The target is large ribosomal subunit protein uL23.

Target sequence: MEIIIKPVLTEKMTALTDKQRKVAFIVAKEANKIEIKKAVEAMYGVNVLAVNTQRYQGTAKSRYTKAGVISGRTNSFKKAIVTLAEGDSIDFFSNI

Starting minibinder: SQEEGRLFLMFADLQDAMLRAARRSGGSRAAIRRAYERKLRQAPARFSREVERNYRLFLRVYYAQQ

The predicted pose of the binder on its target:
């Protein structure tokens, strides 16, 4: 299971990154904080001091087919805010 | 909130599209802008300002790292 899906850069998170070394990621919904910490450290070569997660439930969606109504939720995901050790940083949009 | 989550996903999708356009074009600003404009047209109107701000943020960060 891929734990880290992608980093996300926002204007709000840029301020938090500069002041508090916090970086936002979209992560697998089933990932716990320990898994996220290990995956970020392995992927980026940084020390992670803390992981805070928030689950977004998504939007209810219904589709109508000849067989009946299909109901579900779209765009659900888990957001992780990761705090890096002093002196560590992550380059989001490097050419590799 | 549901709106905050939707906006966050829109930023991720926008950034993916712009990064792919940059990589395919060797960093062409015109290519990145075209990707941004396509995503802006798909976005709910209430988010247009936030989408534009994210585009400008991407340009700043992407070119600072080149």
């Amino acid at each position: 299971m891929e734990i880290i899906i992608k980093p996300v850069l926002t204007e709000k998170m840029t301020a938090l990154t500069d002041k508090q070394r916090k970086v936002a990621f979209i992560v697998a919904k089933e990932a716990n904080k320990i898994e996220i910490k290990k995956a970020v450290e392995a992927m980026y070569g940084v020390n992670v001091l803390a992981v805070n997660t928030q689950r977004y439930q998504g939007t209810a969606k219904s589709r109508y087919t000849k067989a009946g109504v299909i109901s579900g939720r779209t765009n659900s995901f888990k957001k992780a805010i990761v705090t890096l050790a002093e002196g560590d940083s992550i380059d989001f949009f490097s050419n590799i | 909130s549901q709106e905050e989550g939707r906006l966050f996903l829109m930023f991720a999708d926008l950034q993916d599209a712009m990064l792919r356009a940059a990589r395919r074009s060797g960093g062409s600003r015109a290519a990145i802008r075209r990707a941004y404009e396509r995503k802006l047209r798909q976005a709910p109107a209430r988010f247009s300002r936030e989408v534009e701000r994210n585009y400008r943020l991407f340009l700043r960060v992407y070119y600072a790292q080149q």

All structures and binding changes here come from a model's predictions, not from measurements.

Problem: Assume L19F, R23H and F58W are introduced into the starting binder. Is binding predicted to drop?

Solution: No, it is predicted to rise. Both larger aromatic side chains keep their contact with target Phe93, while Phe19 adds target Ile96 and Trp58 adds target Leu9. His23 makes no lasting contact. Broader hydrophobic coverage may explain the gain, though no swap is isolated. This variant becomes the parent sequence, the best so far, on which further swaps are made.

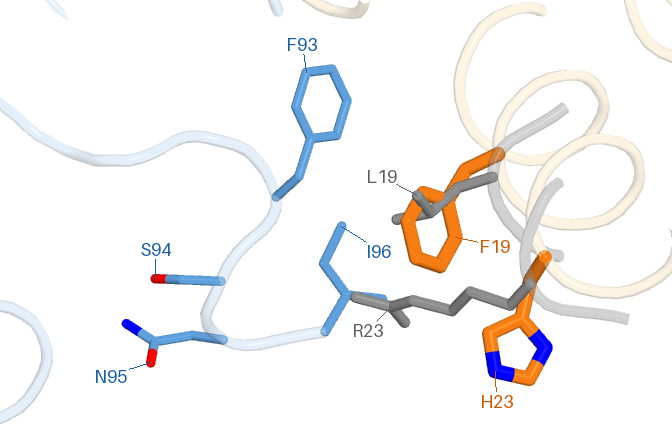
L19F and R23H near target Phe93, Asn95 and Ile96, with old side chains gray, new ones orange and target residues blue. Each close-up shows one of several predicted models, with close polar atoms joined by dashes; the text goes by what most predictions agree on, which may be fewer bonds.

Problem: Would you expect F19L, E37L, S48D and Y62F to loosen the binder's hold?

Solution: No, the predicted hold is about unchanged. Binder Leu19 gives up target Ile96, but it and Phe62 still meet target Phe93, so the core contacts apparently suffice. Binder positions 37 and 48 make no regular contact. The parent sequence stays.

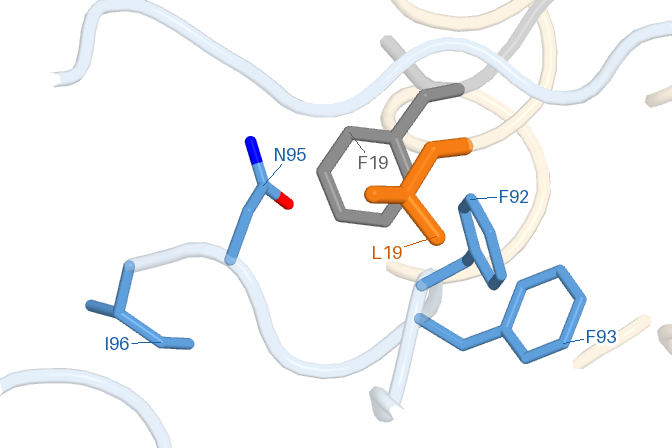
F19L beside target Phe92, Phe93 and Ile96.

Problem: Do Q2L, N54L, Y62M and Q65W reduce predicted affinity?

Solution: Yes, sharply, and the model cannot place this variant reliably. In the parent sequence, Asn54 and Gln65 hydrogen-bond to the backbones of target Leu9 and Phe92, respectively. Leucine has no polar side-chain group and tryptophan is much bulkier than glutamine, so disrupting these bonds is a plausible cause.

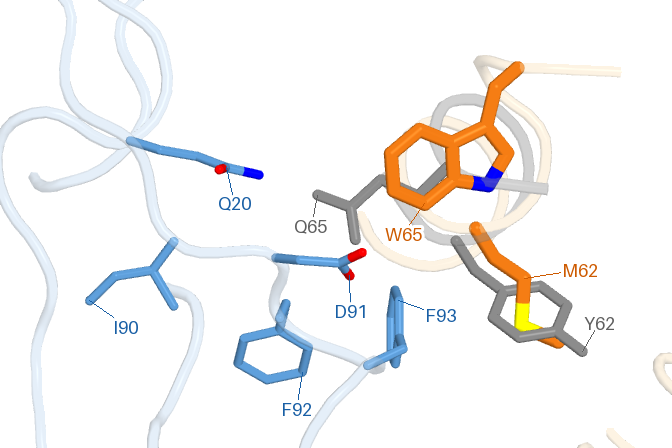
Q65W and Y62M, overlaid on the earlier pose, near target Asp91, Phe92 and Phe93.

Problem: Would F11I and V61G likely compromise the hold?

Solution: Unlikely; the modelled hold stays about level. Binder position 11 loses target Thr10, and Gly61 only grazes target Phe93, where valine rested against both it and target Leu9. These contacts seem dispensable here. The parent sequence is retained.

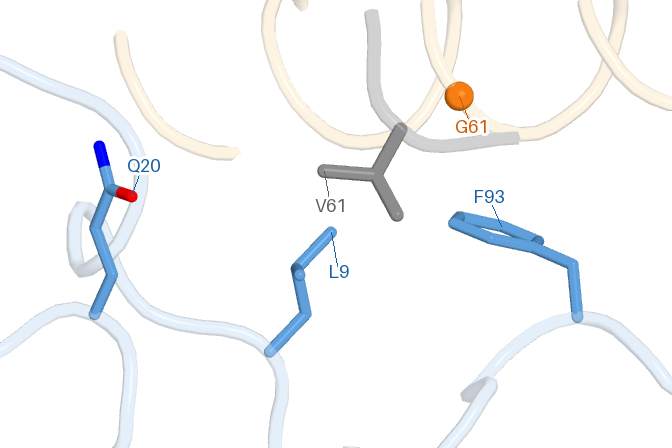
V61G beside target Leu9 and Phe93.

Problem: I only have budget for variants that improve binding. Does A12E with Q15Y qualify?

Solution: It doesn't; predicted binding falls steeply, with no dependable pose. Binder Ala12 lies close to target Val8 and Ile26, where a longer, charged side chain may fit poorly. Tyrosine also replaces the binder's Gln15 amide, which hydrogen-bonds to the backbone of target Leu9. Either could be responsible.

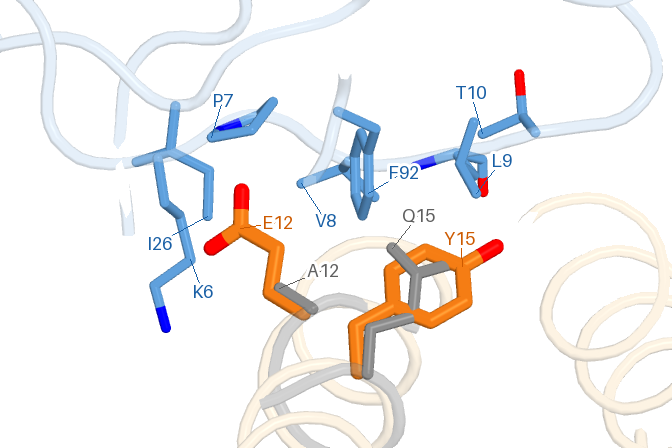
Q15Y and A12E, overlaid on the earlier pose, near target Val8, Leu9 and Ile26.

Problem: If Q15F and F19L were adopted, would they be worth keeping?

Solution: No, predicted binding declines. The binder docks differently, with Phe15 against target Lys6 and Ile26, and Leu19 just brushing target Ile4. Since F19L was tolerated earlier, the loss of Gln15's hydrogen bond is the likelier cause.

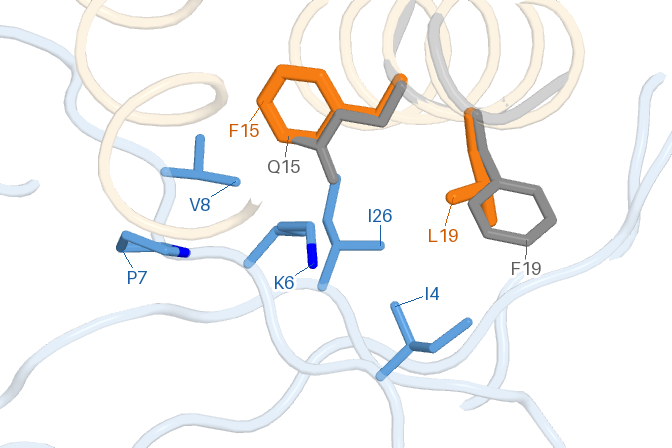
Q15F and F19L near target Ile4, Lys6 and Ile26, with the old binder overlaid on the new pose.

Problem: Assume Q2R, F8L, Q15E and F19L are introduced. Is binding predicted to drop?

Solution: Yes, greatly, and the placement becomes uncertain. Binder Phe8 normally nestles among target Val8, Thr10, Ala24, Ile26, Phe77 and Lys79, a pocket leucine may underfill. Glutamate at binder position 15 also lacks glutamine's hydrogen-bond donor. The effects cannot be separated.

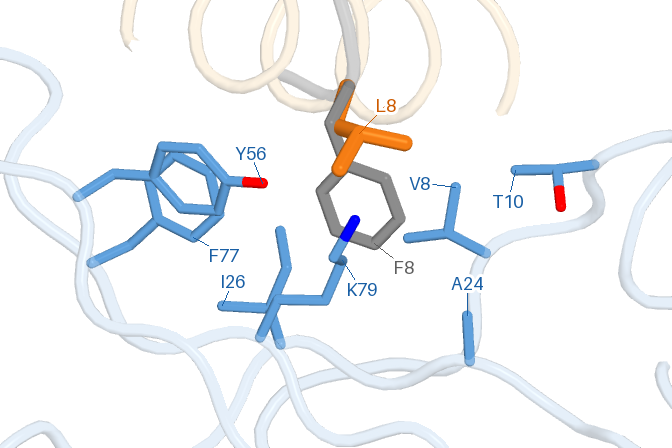
F8L, overlaid on the earlier pose, among target Val8, Ala24, Ile26 and Phe77.

Problem: Would you expect Q2E, F19M, N54A and Y62M to loosen the hold?

Solution: Yes, the computed hold loosens. Binder Glu2 gains hydrogen bonds to the backbone of target Gln57 and Gly58, and both methionines touch target Phe93 and Ile96. However, binder Ala54 cannot bond to target Leu9 as asparagine does, which may outweigh those contacts.

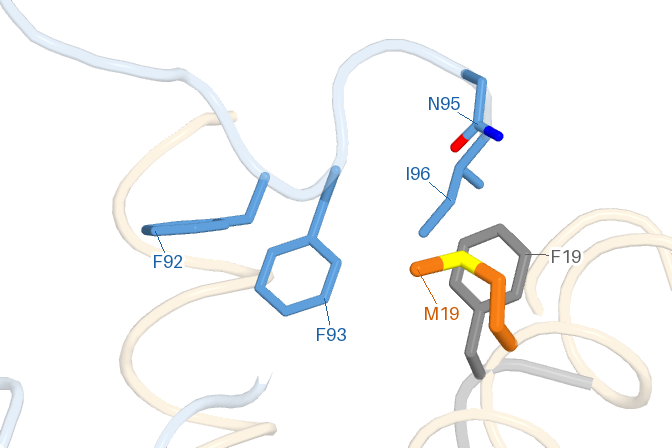
F19M beside target Phe93 and Ile96.

Problem: Do F11M, F19P, R53Q and Y62L reduce predicted affinity?

Solution: Yes, severely, leaving no trustworthy pose. Proline probably distorts the binder's first helix where Phe19 meets target Phe93 and Ile96. The other swaps replace binder residues next to target Thr10, Glu11 and Phe93, and may contribute.

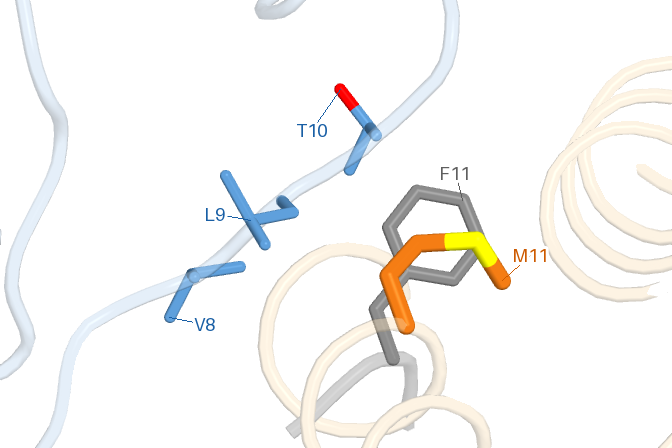
F11M near target Val8, Leu9 and Thr10.

Problem: Would L9A, Q15R and Q65M likely compromise the hold?

Solution: Yes, heavily according to the model, which settles on no clear arrangement. Alanine shortens the binder's Leu9, which leans on target Phe77. The other swaps remove two glutamines that hydrogen-bond to target backbone, so all three are suspects.

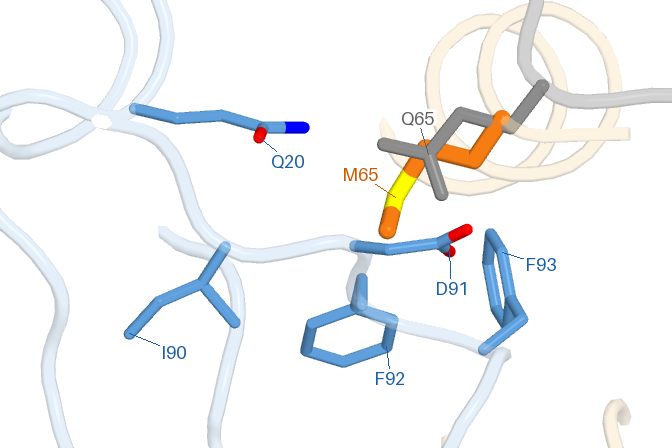
Q65M, overlaid on the earlier pose, near target Asp91, Phe92 and Phe93.

Problem: On a budget for improvements only, does the variant with Q2N, F8M and Q65Y qualify?

Solution: It doesn't; predicted binding goes down. Binder Met8 reaches target Tyr56 but loses Thr10, Ala24 and Ile26, suggesting that a flexible chain fills the pocket less well than a ring. Binder Tyr65 bonds to the backbone of target Ile90 instead of Phe92, and binder Trp58 loses target Leu9.

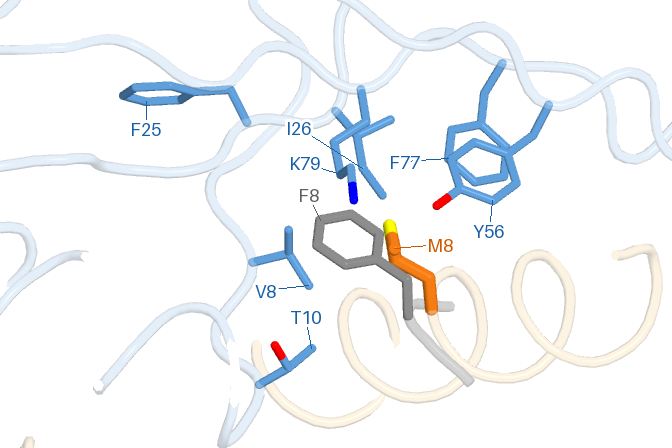
F8M among target Val8, Ile26, Tyr56 and Phe77.

Problem: If L40R and Y62F were adopted, would they be worth keeping?

Solution: Yes, predicted binding improves. Without its hydroxyl, binder Phe62 contacts target Ile96 as well as Phe93. Binder Gln15, Ala22 and Gln65 gain contacts with target Val8, Ile96 and Ile90, respectively. Yet Y62F also appeared in a level variant, so Arg40 may matter despite lying off the interface. This becomes the parent sequence.

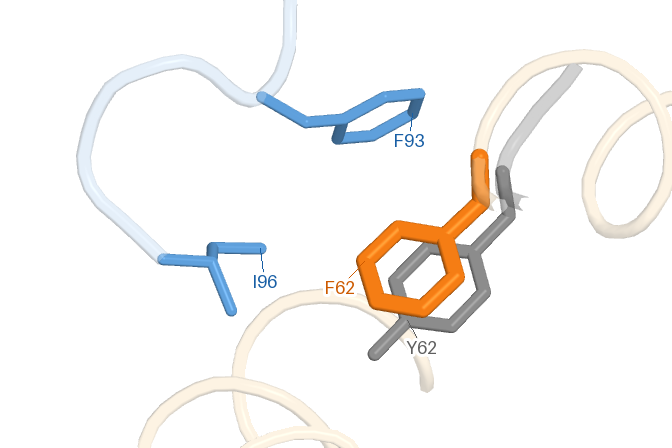
Y62F beside target Phe93 and Ile96.

Problem: Assume R6E, R56L, L57I and V61L are introduced. Is binding predicted to drop?

Solution: No, it is predicted to rise. The longer binder Leu61 adds target Met13 and Thr14 to Leu9 and Phe93, while binder Ile57 keeps only target Glu11. Glu6 and Leu56 make no stable contact. Binder Arg60 and His23 gain target Thr14 and Asn95, and Gln65 loses its backbone bonds. Leu61's reach is a plausible but unisolated explanation. This variant is the new parent sequence.

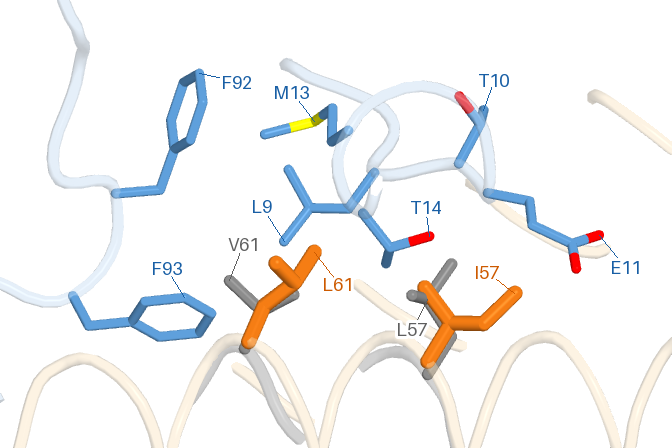
V61L and L57I near target Leu9, Glu11, Met13, Thr14 and Phe93.

Problem: Would you expect F11I, F19D and R60E to loosen the hold?

Solution: Yes, the predicted hold loosens greatly and the pose changes. Binder Asp19 forms a salt bridge with target Lys6, where phenylalanine sat against target Phe92 and Phe93. Binder Glu60 loses target Thr14. F11I was tolerated before, so a charge facing the aromatic patch is the leading suspect.

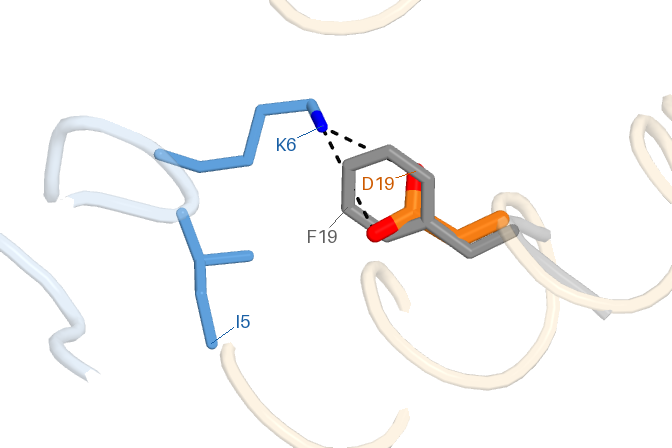
F19D near target Ile5 and Lys6, with the old binder overlaid on the new pose.

Problem: Do L9M and R53M reduce predicted affinity?

Solution: Yes, they reduce it. Binder Met9 keeps target Phe77 but trades Asn75 for Ile26, while position 53 still only skims target Glu11. Binder Gln15, Trp58 and Arg60 each lose a contact, hinting at a subtle shift, although Phe11 and Ala12 each gain one.

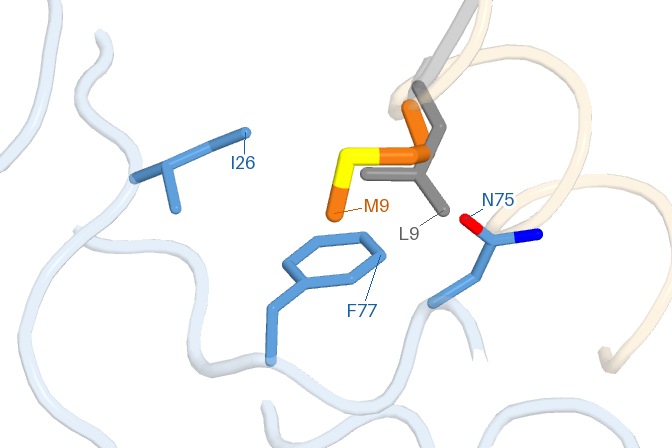
L9M near target Ile26, Asn75 and Phe77.

Problem: Would F19M, H23R, S48R and W58F likely compromise the hold?

Solution: Yes, the model predicts a large loss. Binder Met19 trades target Phe92 for Ile96, Arg23 only grazes target Asn95, and Phe58 misses target Leu9. Binder Arg60 and Leu61 also leave target Thr14. The third helix appears less well seated, and a new salt bridge from binder Asp16 to target Lys6 evidently does not compensate.

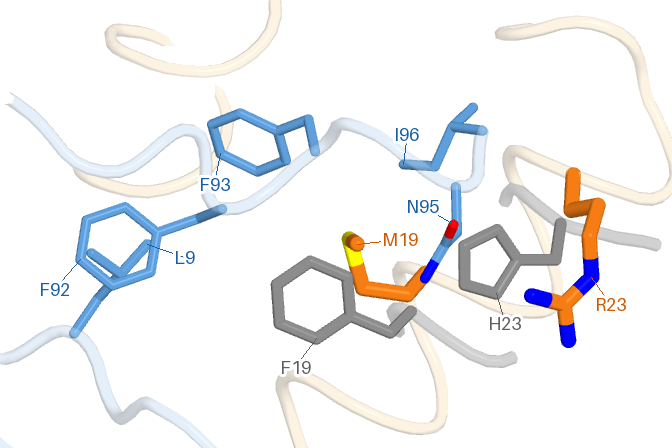
F19M and H23R near target Phe92, Phe93, Asn95 and Ile96.

The best design carries R6E, L19F, R23H, L40R, R56L, L57I, F58W, V61L and Y62F. It is predicted to bind far better than the start, with a confidently modelled interface.

Final sequence: SQEEGELFLMFADLQDAMFRAAHRSGGSRAAIRRAYERKRRQAPARFSREVERNYLIWLRLFYAQQ

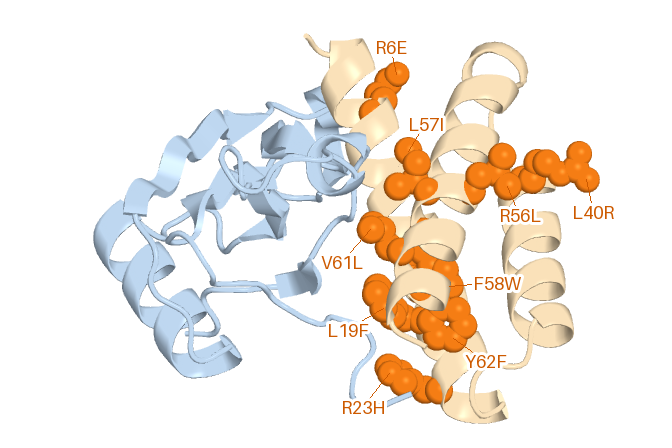
The final complex, with the target pale blue, the binder pale orange and side chains that differ from the start as orange spheres.

The predictions favor a binder that covers two hydrophobic areas of uL23. One, around target Val8, Ala24, Ile26 and Phe77, suits phenylalanine at binder position 8, with leucine at 9 alongside. The other, around target Leu9, Phe93 and Ile96, suits large nonpolar side chains, here the binder's Phe19, Trp58, Leu61 and Phe62, although positions 19 and 61 tolerate smaller ones in some settings. The amides of binder Gln15 and Asn54 hydrogen-bond to the backbone of target Leu9, and every variant replacing either is predicted to bind worse.

The predictions argue against losing those amides, replacing binder Phe8 or Leu9, or putting proline or a negative charge at binder position 19. Since every variant combines swaps, each of these preferences remains an inference.